Designing a minibinder against a Planctomycetaceae STAS domain-containing protein

The target is a STAS domain-containing protein from Planctomycetaceae: MKTAQETFDVYQSGELCVIGFGDRDPLDISVPDCQDELNRLIEKTGGKALAVDMTGLKLIASGMLGLLASLNRDGVRVMLFNPSEDILEVLDITNLNQLISTHTVEV

The starting binder is: MKIELINFRKILLVFLFFDDGDIVEVGAMKESDKKVTKTFEYKGKEYEVEIYRVSEDEVVVIFNDKVYRFKIV

A model of the two together, with the target as the first chain:
Amino acid sequence: MKTAQETFDVYQSGELCVIGFGDRDPLDISVPDCQDELNRLIEKTGGKALAVDMTGLKLIASGMLGLLASLNRDGVRVMLFNPSEDILEVLDITNLNQLISTHTVEV
Amino acid sequence: MKIELINFRKILLVFLFFDDGDIVEVGAMKESDKKVTKTFEYKGKEYEVEIYRVSEDEVVVIFNDKVYRFKIV
């Protein structure tokens, strides 16, 4: 059975899931659809951690931030890779940088 | 403590997930790399990690005198 994600690409699945948004415009991504797809991925895999490739994303929608916070509240370890300075500032203002780890990887 | 590998944009990242929730990046292996050695400090103690690409789909991590073998998907 093929499981297609319309809002993100899956780099890796399992107890640690890794996703990215590819060439999608972050402003065109439906947050409710992304939430549904992420929940299905995590439930299917039994995922306990989620790494999100944010390379090239300048901004993050407030709803997307809420989605990440809700996953963290549900016990999923959230990690962001290559977040922009603006995204880092939002994480700091919201105090989510205490719960969501960030990592910079030279690509 | 668990060792996790992340396939990220043609770079294989090696992370340690500690029981207290800490996450430490301990290695980054590019496609061309055959061996990577890293040292890091964690809670005042220095550690060494050796990472070997033993085949196209297998990686060996040597940490704390133990050998861990991973299959790359």
């Amino acid at each position: 059975m093929k499981t297609a994600q319309e809002t993100f690409d899956v780099y890796q699945s399992g107890e640690l899931c890794v996703i990215g948004f590819g060439d999608r415009d972050p402003l065109d991504i439906s947050v409710p659809d992304c939430q549904d797809e992420l929940n299905r991925l995590i439930e299917k895999t039994g995922g306990k951690a989620l790494a999100v490739d944010m390379t090239g994303l300048k901004l993050i929608a407030s709803g997307m931030l809420g989605l990440l916070a809700s996953l963290n509240r549900d016990g999923v370890r959230v990690m962001l890779f290559n977040p922009s300075e603006d995204i880092l500032e939002v994480l700091d203002i919201t105090n989510l940088n205490q719960l969501i780890s960030t990592h910079t990887v030279e690509v | 403590m668990k060792i996790e590998l992340i396939n990220f944009r043609k770079i294989l990242l090696v992370f340690l997930f500690f029981d207290d929730g800490d996450i430490v990046e301990v290695g980054a292996m590019k496609e061309s790399d055959k061996k990577v050695t890293k040292t890091f400090e964690y809670k005042g103690k220095e550690y060494e990690v050796e990472i070997y690409r033993v085949s196209e789909d297998e990686v060996v991590v040597i940490f704390n005198d133990k050998v861990y073998r991973f299959k790359i998907v």

All structures and binding effects described here are computed, and none is measured.

Round 1. Ile6, in the binder's first strand, packs against target Leu16, Val18 and Phe81. Is the Ile6Ala variant worth pursuing for binding? Prediction: Yes, it binds better and becomes the baseline. Ala6 only grazes target Gln12, Leu16 and Val18, but binder Phe15 gains target Leu16 and Met79, and binder Ile23 forms a backbone hydrogen bond to target Arg77. Although some other packing is lost, the smaller side chain may let the binder settle more comfortably.

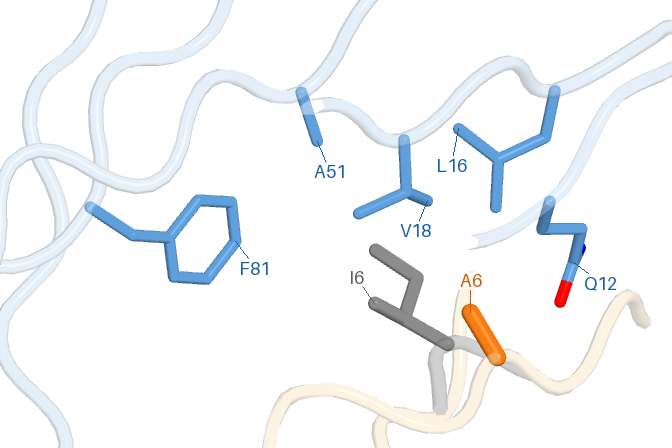
Ile6Ala near target Gln12, Leu16, Val18 and Phe81, with the old side chain gray, the new one orange and target residues blue. Throughout, dashed lines are the polar contacts of just the one model drawn; the text counts only contacts that most of the models share.

Round 2. Val24, in the binder's third strand, has no lasting contact with the target. What does Val24Glu do to target engagement? Prediction: Engagement is probably stronger, and the mutation is kept. Glu24 makes no lasting contact in this model either, so the contacts leave the gain unexplained.

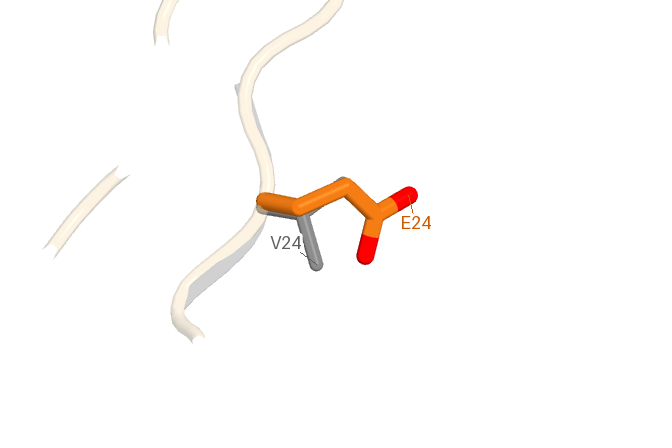
Val24Glu, with no target residue near enough to draw.

Round 3. Binder Asn7, in the first strand, only brushes target Tyr11 and Gln12. Does the Asn7Ser variant bind more tightly than the baseline? Prediction: No, binding is essentially unchanged, and Asn7 stays. Serine brushes the same residues, suggesting that either small polar side chain serves here.

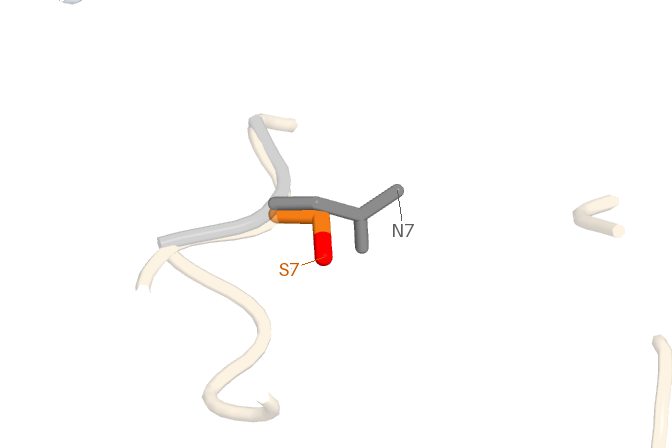
Asn7Ser, with no target residue in drawing range.

Round 4. In the binder's second strand, Leu13 rests on target Phe81, and Phe17 on target Glu15, Leu16 and Ala49. Do Leu13Trp and Phe17Val together weaken or strengthen the grip? Prediction: They weaken it greatly and are discarded. Trp13 reaches target Phe81 and Val105, but Val17 is left just skimming target Glu15. Crowding by tryptophan, loss of the phenyl ring, or both could be responsible.

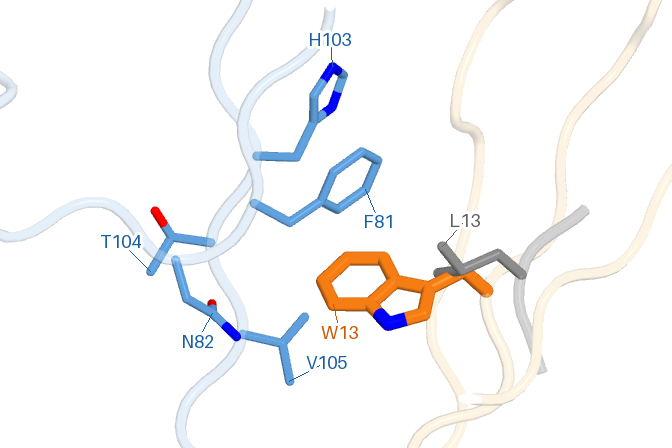
Leu13Trp beside target Phe81, His103 and Val105.

Round 5. Binder Phe8, in the first strand, lies against target Asp53, Phe81, Val105 and Val107. If Phe8Pro is introduced, does binding drop? Prediction: Yes, sharply, so the baseline stands. The model no longer places the binder reliably. Proline removes a broad aromatic surface and a backbone NH, so it probably disturbs both the packing and the strand.

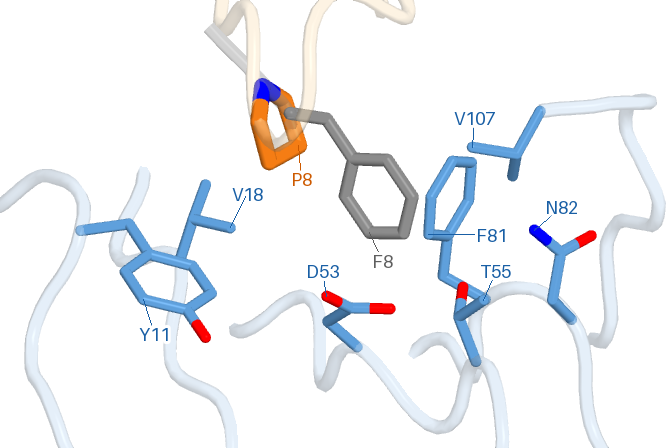
Phe8Pro among target Tyr11, Asp53, Phe81 and Val107.

Round 6. Binder Ala6 lightly touches target Gln12, Leu16 and Val18, while binder Phe8 covers target Asp53, Phe81, Val105 and Val107. Is a variant with Ala6Gly and Phe8Thr worth pursuing? Prediction: No, it binds far worse and is dropped. Again no dependable binding arrangement emerges. Glycine may loosen the strand and threonine may be too small to replace the ring, but their effects cannot be separated.

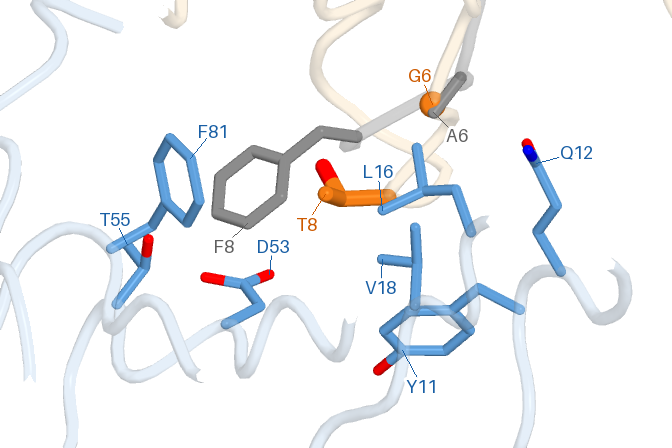
Phe8Thr and Ala6Gly with target Gln12, Leu16, Val18, Asp53 and Phe81.

Round 7. Binder Lys10 sits in a loop without steady target contact. Binder Glu25, in the third strand, packs against target Phe81 and His103 and hydrogen-bonds to the latter. How do Lys10Gly and Glu25Pro affect engagement? Prediction: It is probably stronger, and both join the baseline. Gly10 remains out of contact, Pro25 rests on target Met79 and His103, and binder Ile11 and Leu13 take over target Val105 from binder Phe8. Proline may suit this largely nonpolar patch better than a carboxylate, or glycine may ease the turn.

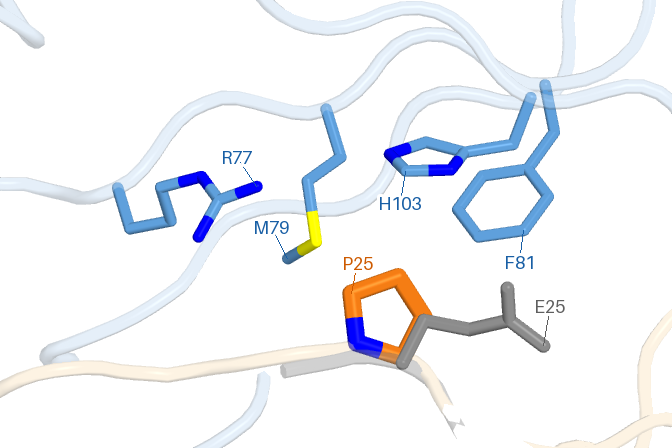
Glu25Pro facing target Arg77, Met79, Phe81 and His103.

Round 8. Binder Leu5, in the first strand, makes a backbone hydrogen bond to target Gln12. Does the Leu5Ala variant bind more tightly than the baseline? Prediction: No, binding is weaker, and Leu5 stays. The hydrogen bond survives, while target Val105 trades binder Ile11 for Phe8. These contacts hardly explain the loss; perhaps the larger side chain supports the binder's own strand.

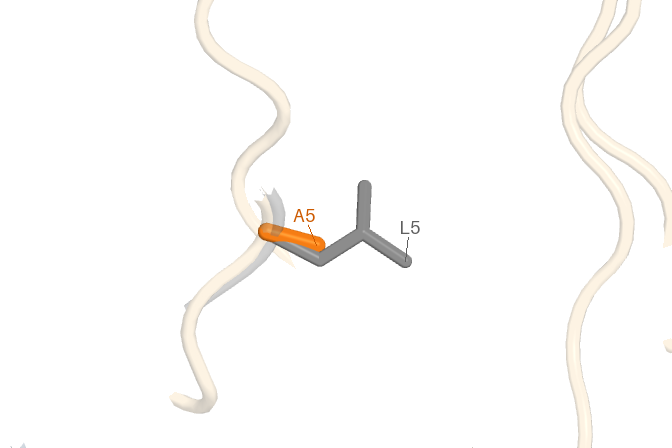
Leu5Ala, with no target residue close enough to show.

Round 9. In the first strand, binder Glu4 packs against target Leu16 near the like-charged target Glu15, and binder Ala6 grazes target Gln12, Leu16 and Val18. Do Glu4Tyr and Ala6Val weaken or strengthen the grip? Prediction: Neither, and the baseline is retained. Tyr4 hydrogen-bonds to target Glu15 and Val6 packs against target Gln12 and Val18, but binder Leu5 loses its backbone bond to target Gln12. Gains and losses may cancel.

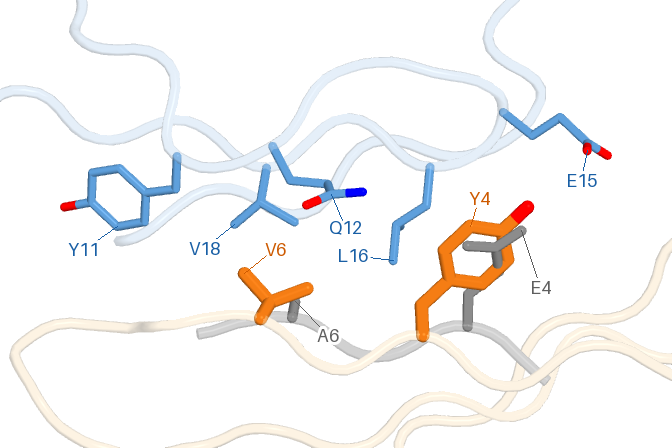
Glu4Tyr and Ala6Val near target Gln12, Glu15, Leu16 and Val18.

Round 10. Binder Phe8 contacts target Asp53, Phe81 and Val107, and binder Phe17 contacts target Glu15, Leu16 and Ala49. With Phe8Met and Phe17Gln, does binding drop? Prediction: Yes, and neither is kept. Met8 touches target Tyr11, Asp53 and Phe81, while Gln17 only skims target Glu15 and Lys48. Binder Arg9 also loses its packing against target Asp53, Thr55 and Val107. The loss of either ring could be the cause.

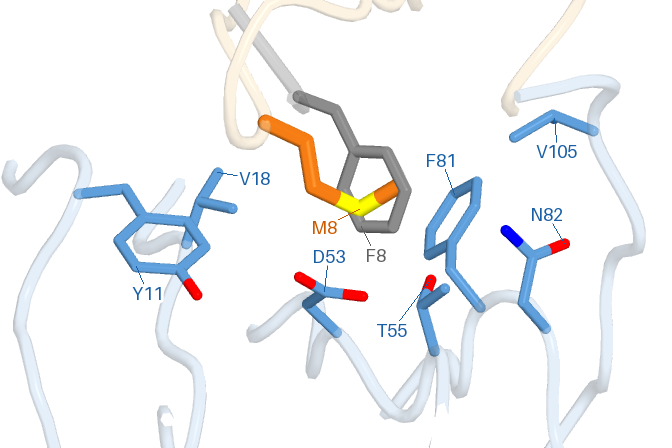
Phe8Met surrounded by target Tyr11, Val18, Asp53 and Phe81.

Round 11. Binder Phe17 lies across target Glu15, Leu16 and Ala49. Is Phe17Gln alone worth pursuing? Prediction: No, it binds worse and is set aside. Gln17 makes only glancing contact with target Glu15 and Lys48, and binder Ile23 loses its packing against target Lys48 and Arg77. A polar amide seems a poor cover for this patch. This mutation could account for much of the previous round's decline.

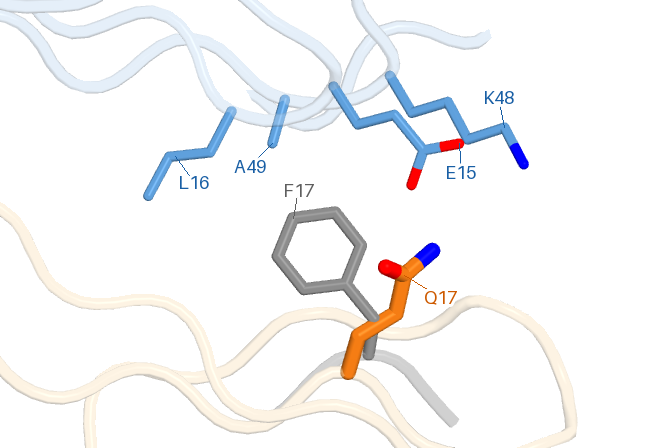
Phe17Gln next to target Glu15, Leu16, Lys48 and Ala49.

Round 12. Binder Lys2, in the first strand, forms a salt bridge with target Glu15. Binder Ile23, in the third, packs against target Lys48, Ala49 and Arg77, with a backbone bond to Arg77. What follows for engagement from Lys2Tyr and Ile23Asn? Prediction: It is probably much weaker, so the baseline holds. Tyr2 offers target Glu15 a neutral hydrogen bond, and Asn23 keeps only its contacts with target Arg77. Losing a charge pair and nonpolar packing together probably explains the fall.

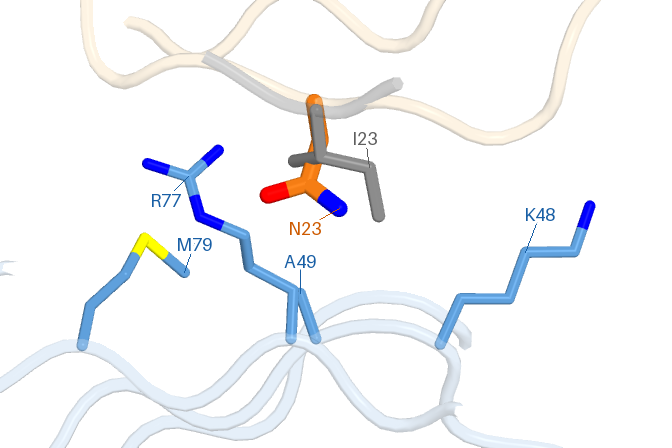
Ile23Asn near target Lys48, Ala49, Arg77 and Met79.

Round 13. Binder Ala6 sits lightly against target Gln12, Leu16 and Val18, and binder Ile23 fits against target Lys48, Ala49 and Arg77. Does a variant with Ala6Val and Ile23Thr bind more tightly? Prediction: No, binding is weaker, and the pair is rejected. Val6 packs against target Val18, but Thr23 retains only the backbone bond to target Arg77. As in round 9, valine at position 6 coincides with loss of the bond between binder Leu5 and target Gln12, so either mutation may contribute.

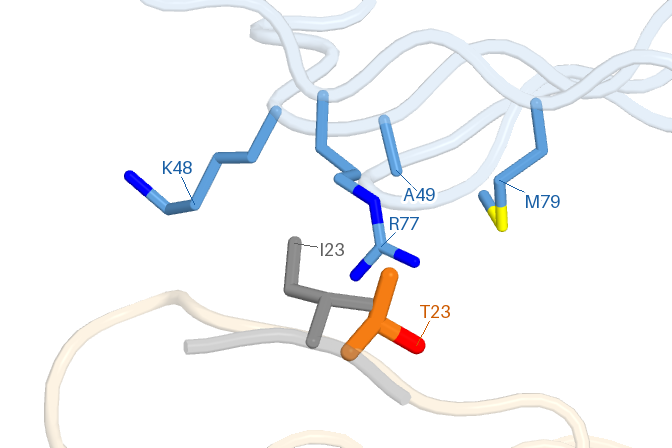
Ile23Thr opposite target Lys48, Ala49, Arg77 and Met79.

Round 14. Binder Leu13 rests on target Phe81 and Val105, and binder Glu24 by now forms a salt bridge with target Arg77. Do Leu13Met and Glu24Asp weaken or strengthen the grip? Prediction: Neither; it is about the same, and the baseline remains. Both new residues keep the old partners, probably because one stays nonpolar and the other acidic.

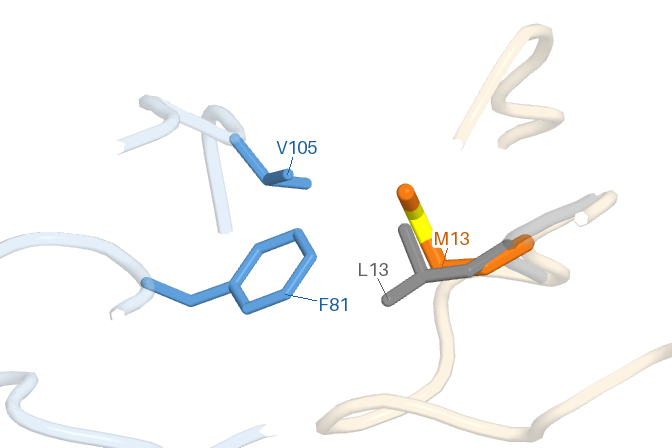
Leu13Met against target Phe81 and Val105.

Round 15. Binder Glu4 touches target Leu16 close to the negative target Glu15, and binder Leu5 bonds through its backbone to target Gln12. With Glu4Arg and Leu5Met, does binding drop? Prediction: No, it stays level, and the baseline is unchanged. Arg4 forms a salt bridge with target Glu15 and Met5 preserves the backbone bond. The new charge pair may add little because binder Lys2 already partners that glutamate.

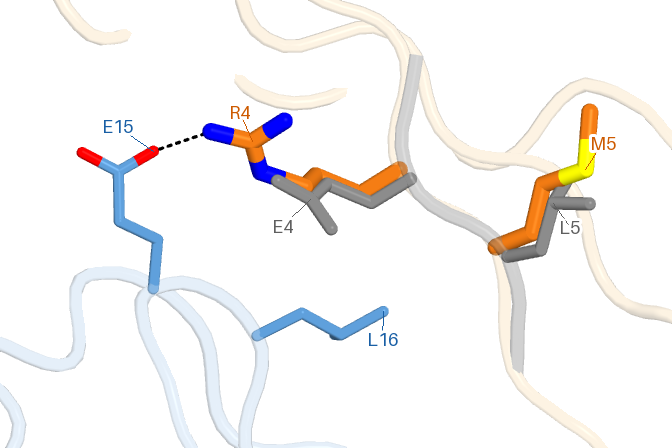
Glu4Arg and Leu5Met beside target Glu15 and Leu16.

Round 16. Binder Phe8 presses on target Asp53, Phe81 and Val107. Is the Phe8His variant worth pursuing? Prediction: No, it binds far worse, so Phe8 stays. His8 hydrogen-bonds to target Asp53 and touches target Tyr11 and Val18, but leaves Phe81 and Val107. Binder Arg9 also loses its packing against target Asp53, Thr55 and Val107. A polar ring apparently cannot replace the hydrophobic one, even with an added hydrogen bond.

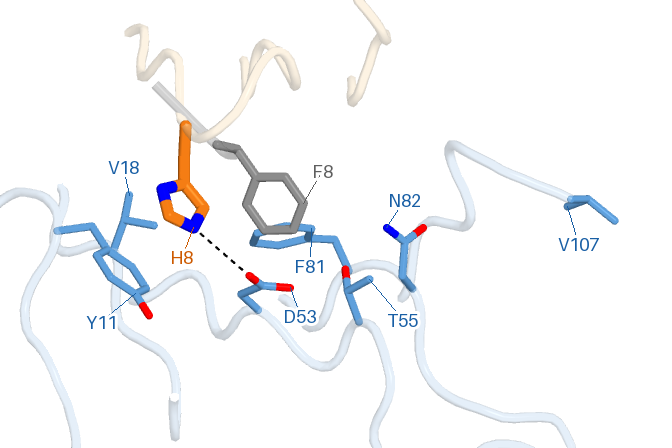
Phe8His among target Tyr11, Val18, Asp53, Phe81 and Val107.

Round 17. Binder Ile11, in the second strand, packs against target Val105 and Val107, while binder Asp65, in a loop, has no persistent target contact. How do Ile11Thr and Asp65Gly affect engagement? Prediction: It is probably stronger, and both are carried forward. Thr11 hydrogen-bonds to the backbone of target Glu106, binder Lys30 gains contact with that residue, and binder Phe8 regains target Val105. A hydroxyl may suit the target's exposed tail, although Gly65, still out of contact, could help indirectly.

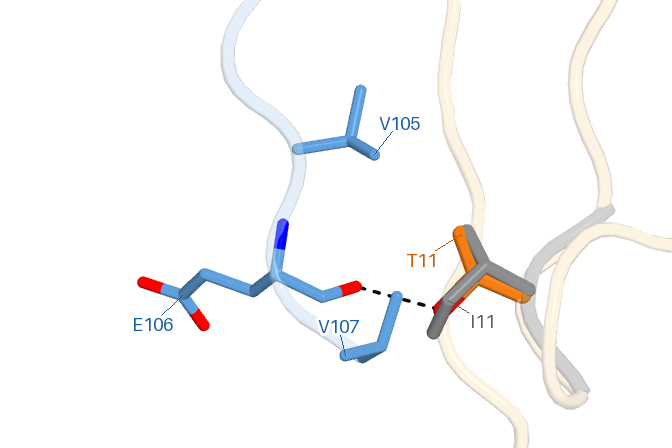
Ile11Thr alongside target Val105, Glu106 and Val107.

Round 18. Binder Phe17 now rests on target Glu15 and Leu16. Does Phe17Gln bind more tightly than this baseline? Prediction: No, binding is weaker, and Phe17 stays. Gln17 hydrogen-bonds to target Glu15 but gives up the packing, and binder Ile23 again loses its packing against target Lys48 and Arg77. The ring seems to support its neighbor as well as cover the target.

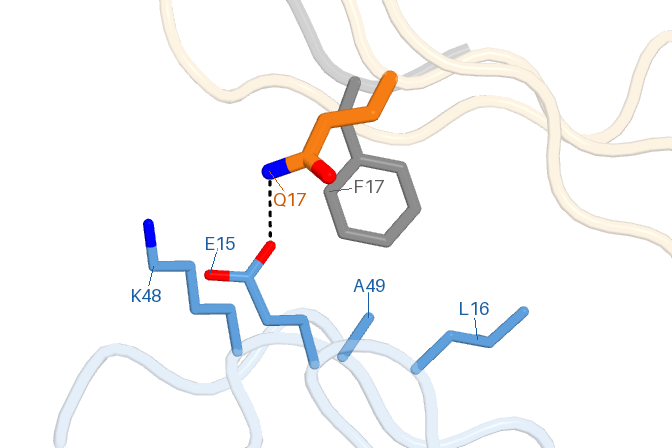
Phe17Gln facing target Glu15, Leu16, Lys48 and Ala49.

Round 19. Binder Ile23 packs against target Lys48, Ala49 and Arg77, and binder Lys30, in a loop, forms a salt bridge with target Glu106. Do Ile23Val and Lys30Tyr weaken or strengthen the grip? Prediction: They weaken it and are not kept. Val23 holds its backbone bond to target Arg77 but no longer reaches target Lys48. Tyr30 touches target Glu106 without pairing charges, and binder Ala28 leaves target Val105. Either the shorter reach or the missing charge could be responsible.

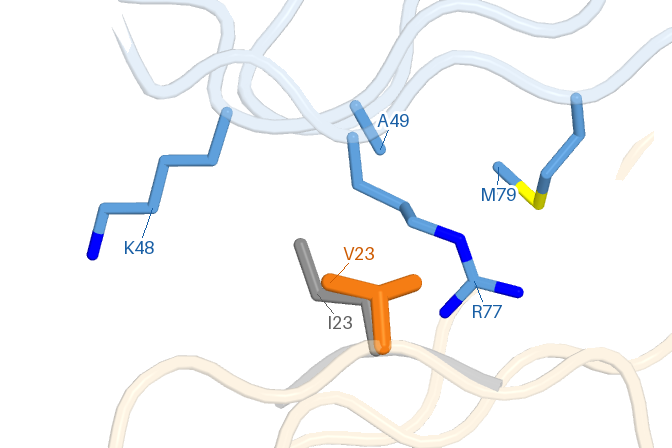
Ile23Val beside target Lys48, Ala49, Arg77 and Met79.

The best design comes from round 17 and carries Ile6Ala, Lys10Gly, Ile11Thr, Val24Glu, Glu25Pro and Asp65Gly. It is predicted to bind far better than the start, with a confidently modelled interface. Its sequence is: MKIELANFRGTLLVFLFFDDGDIEPVGAMKESDKKVTKTFEYKGKEYEVEIYRVSEDEVVVIFNGKVYRFKIV

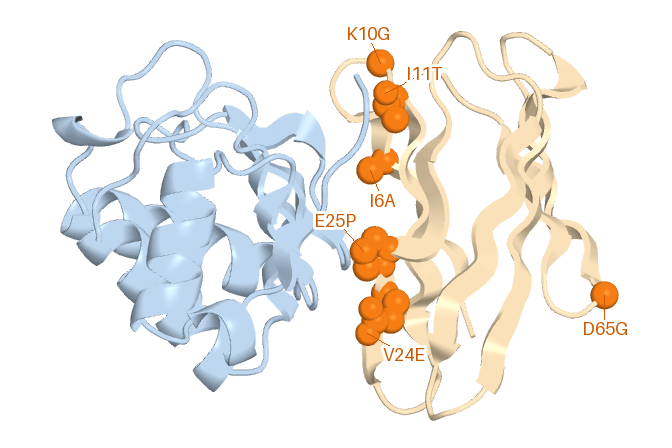
The final complex, with the target pale blue, the binder pale orange and side chains that differ from the start as orange spheres.

What does this target want from a binder? The predictions favor hydrophobic cover over target Leu16, Met79, Phe81, Val105 and Val107, supplied by binder Phe8, Leu13, Phe15, Phe17 and Pro25. Evidence is clearest for phenylalanine at binder positions 8 and 17. Position 6 does better with alanine than isoleucine, and position 5 with leucine than alanine. Isoleucine appears preferable at 23, though its replacements all come paired with other mutations.

Around this core, the favored design has salt bridges from binder Lys2, Arg9, Glu24 and Lys30 to target Glu15, Asp53, Arg77 and Glu106, respectively. Binder Leu5 and Ile23 make backbone hydrogen bonds to target Gln12 and Arg77, and binder Thr11 bonds to the target's Glu106 backbone. The predictions argue against proline at binder position 8, against shrinking Leu5 or Ile23, and against trading either key phenylalanine for a polar residue, even one that gains a hydrogen bond.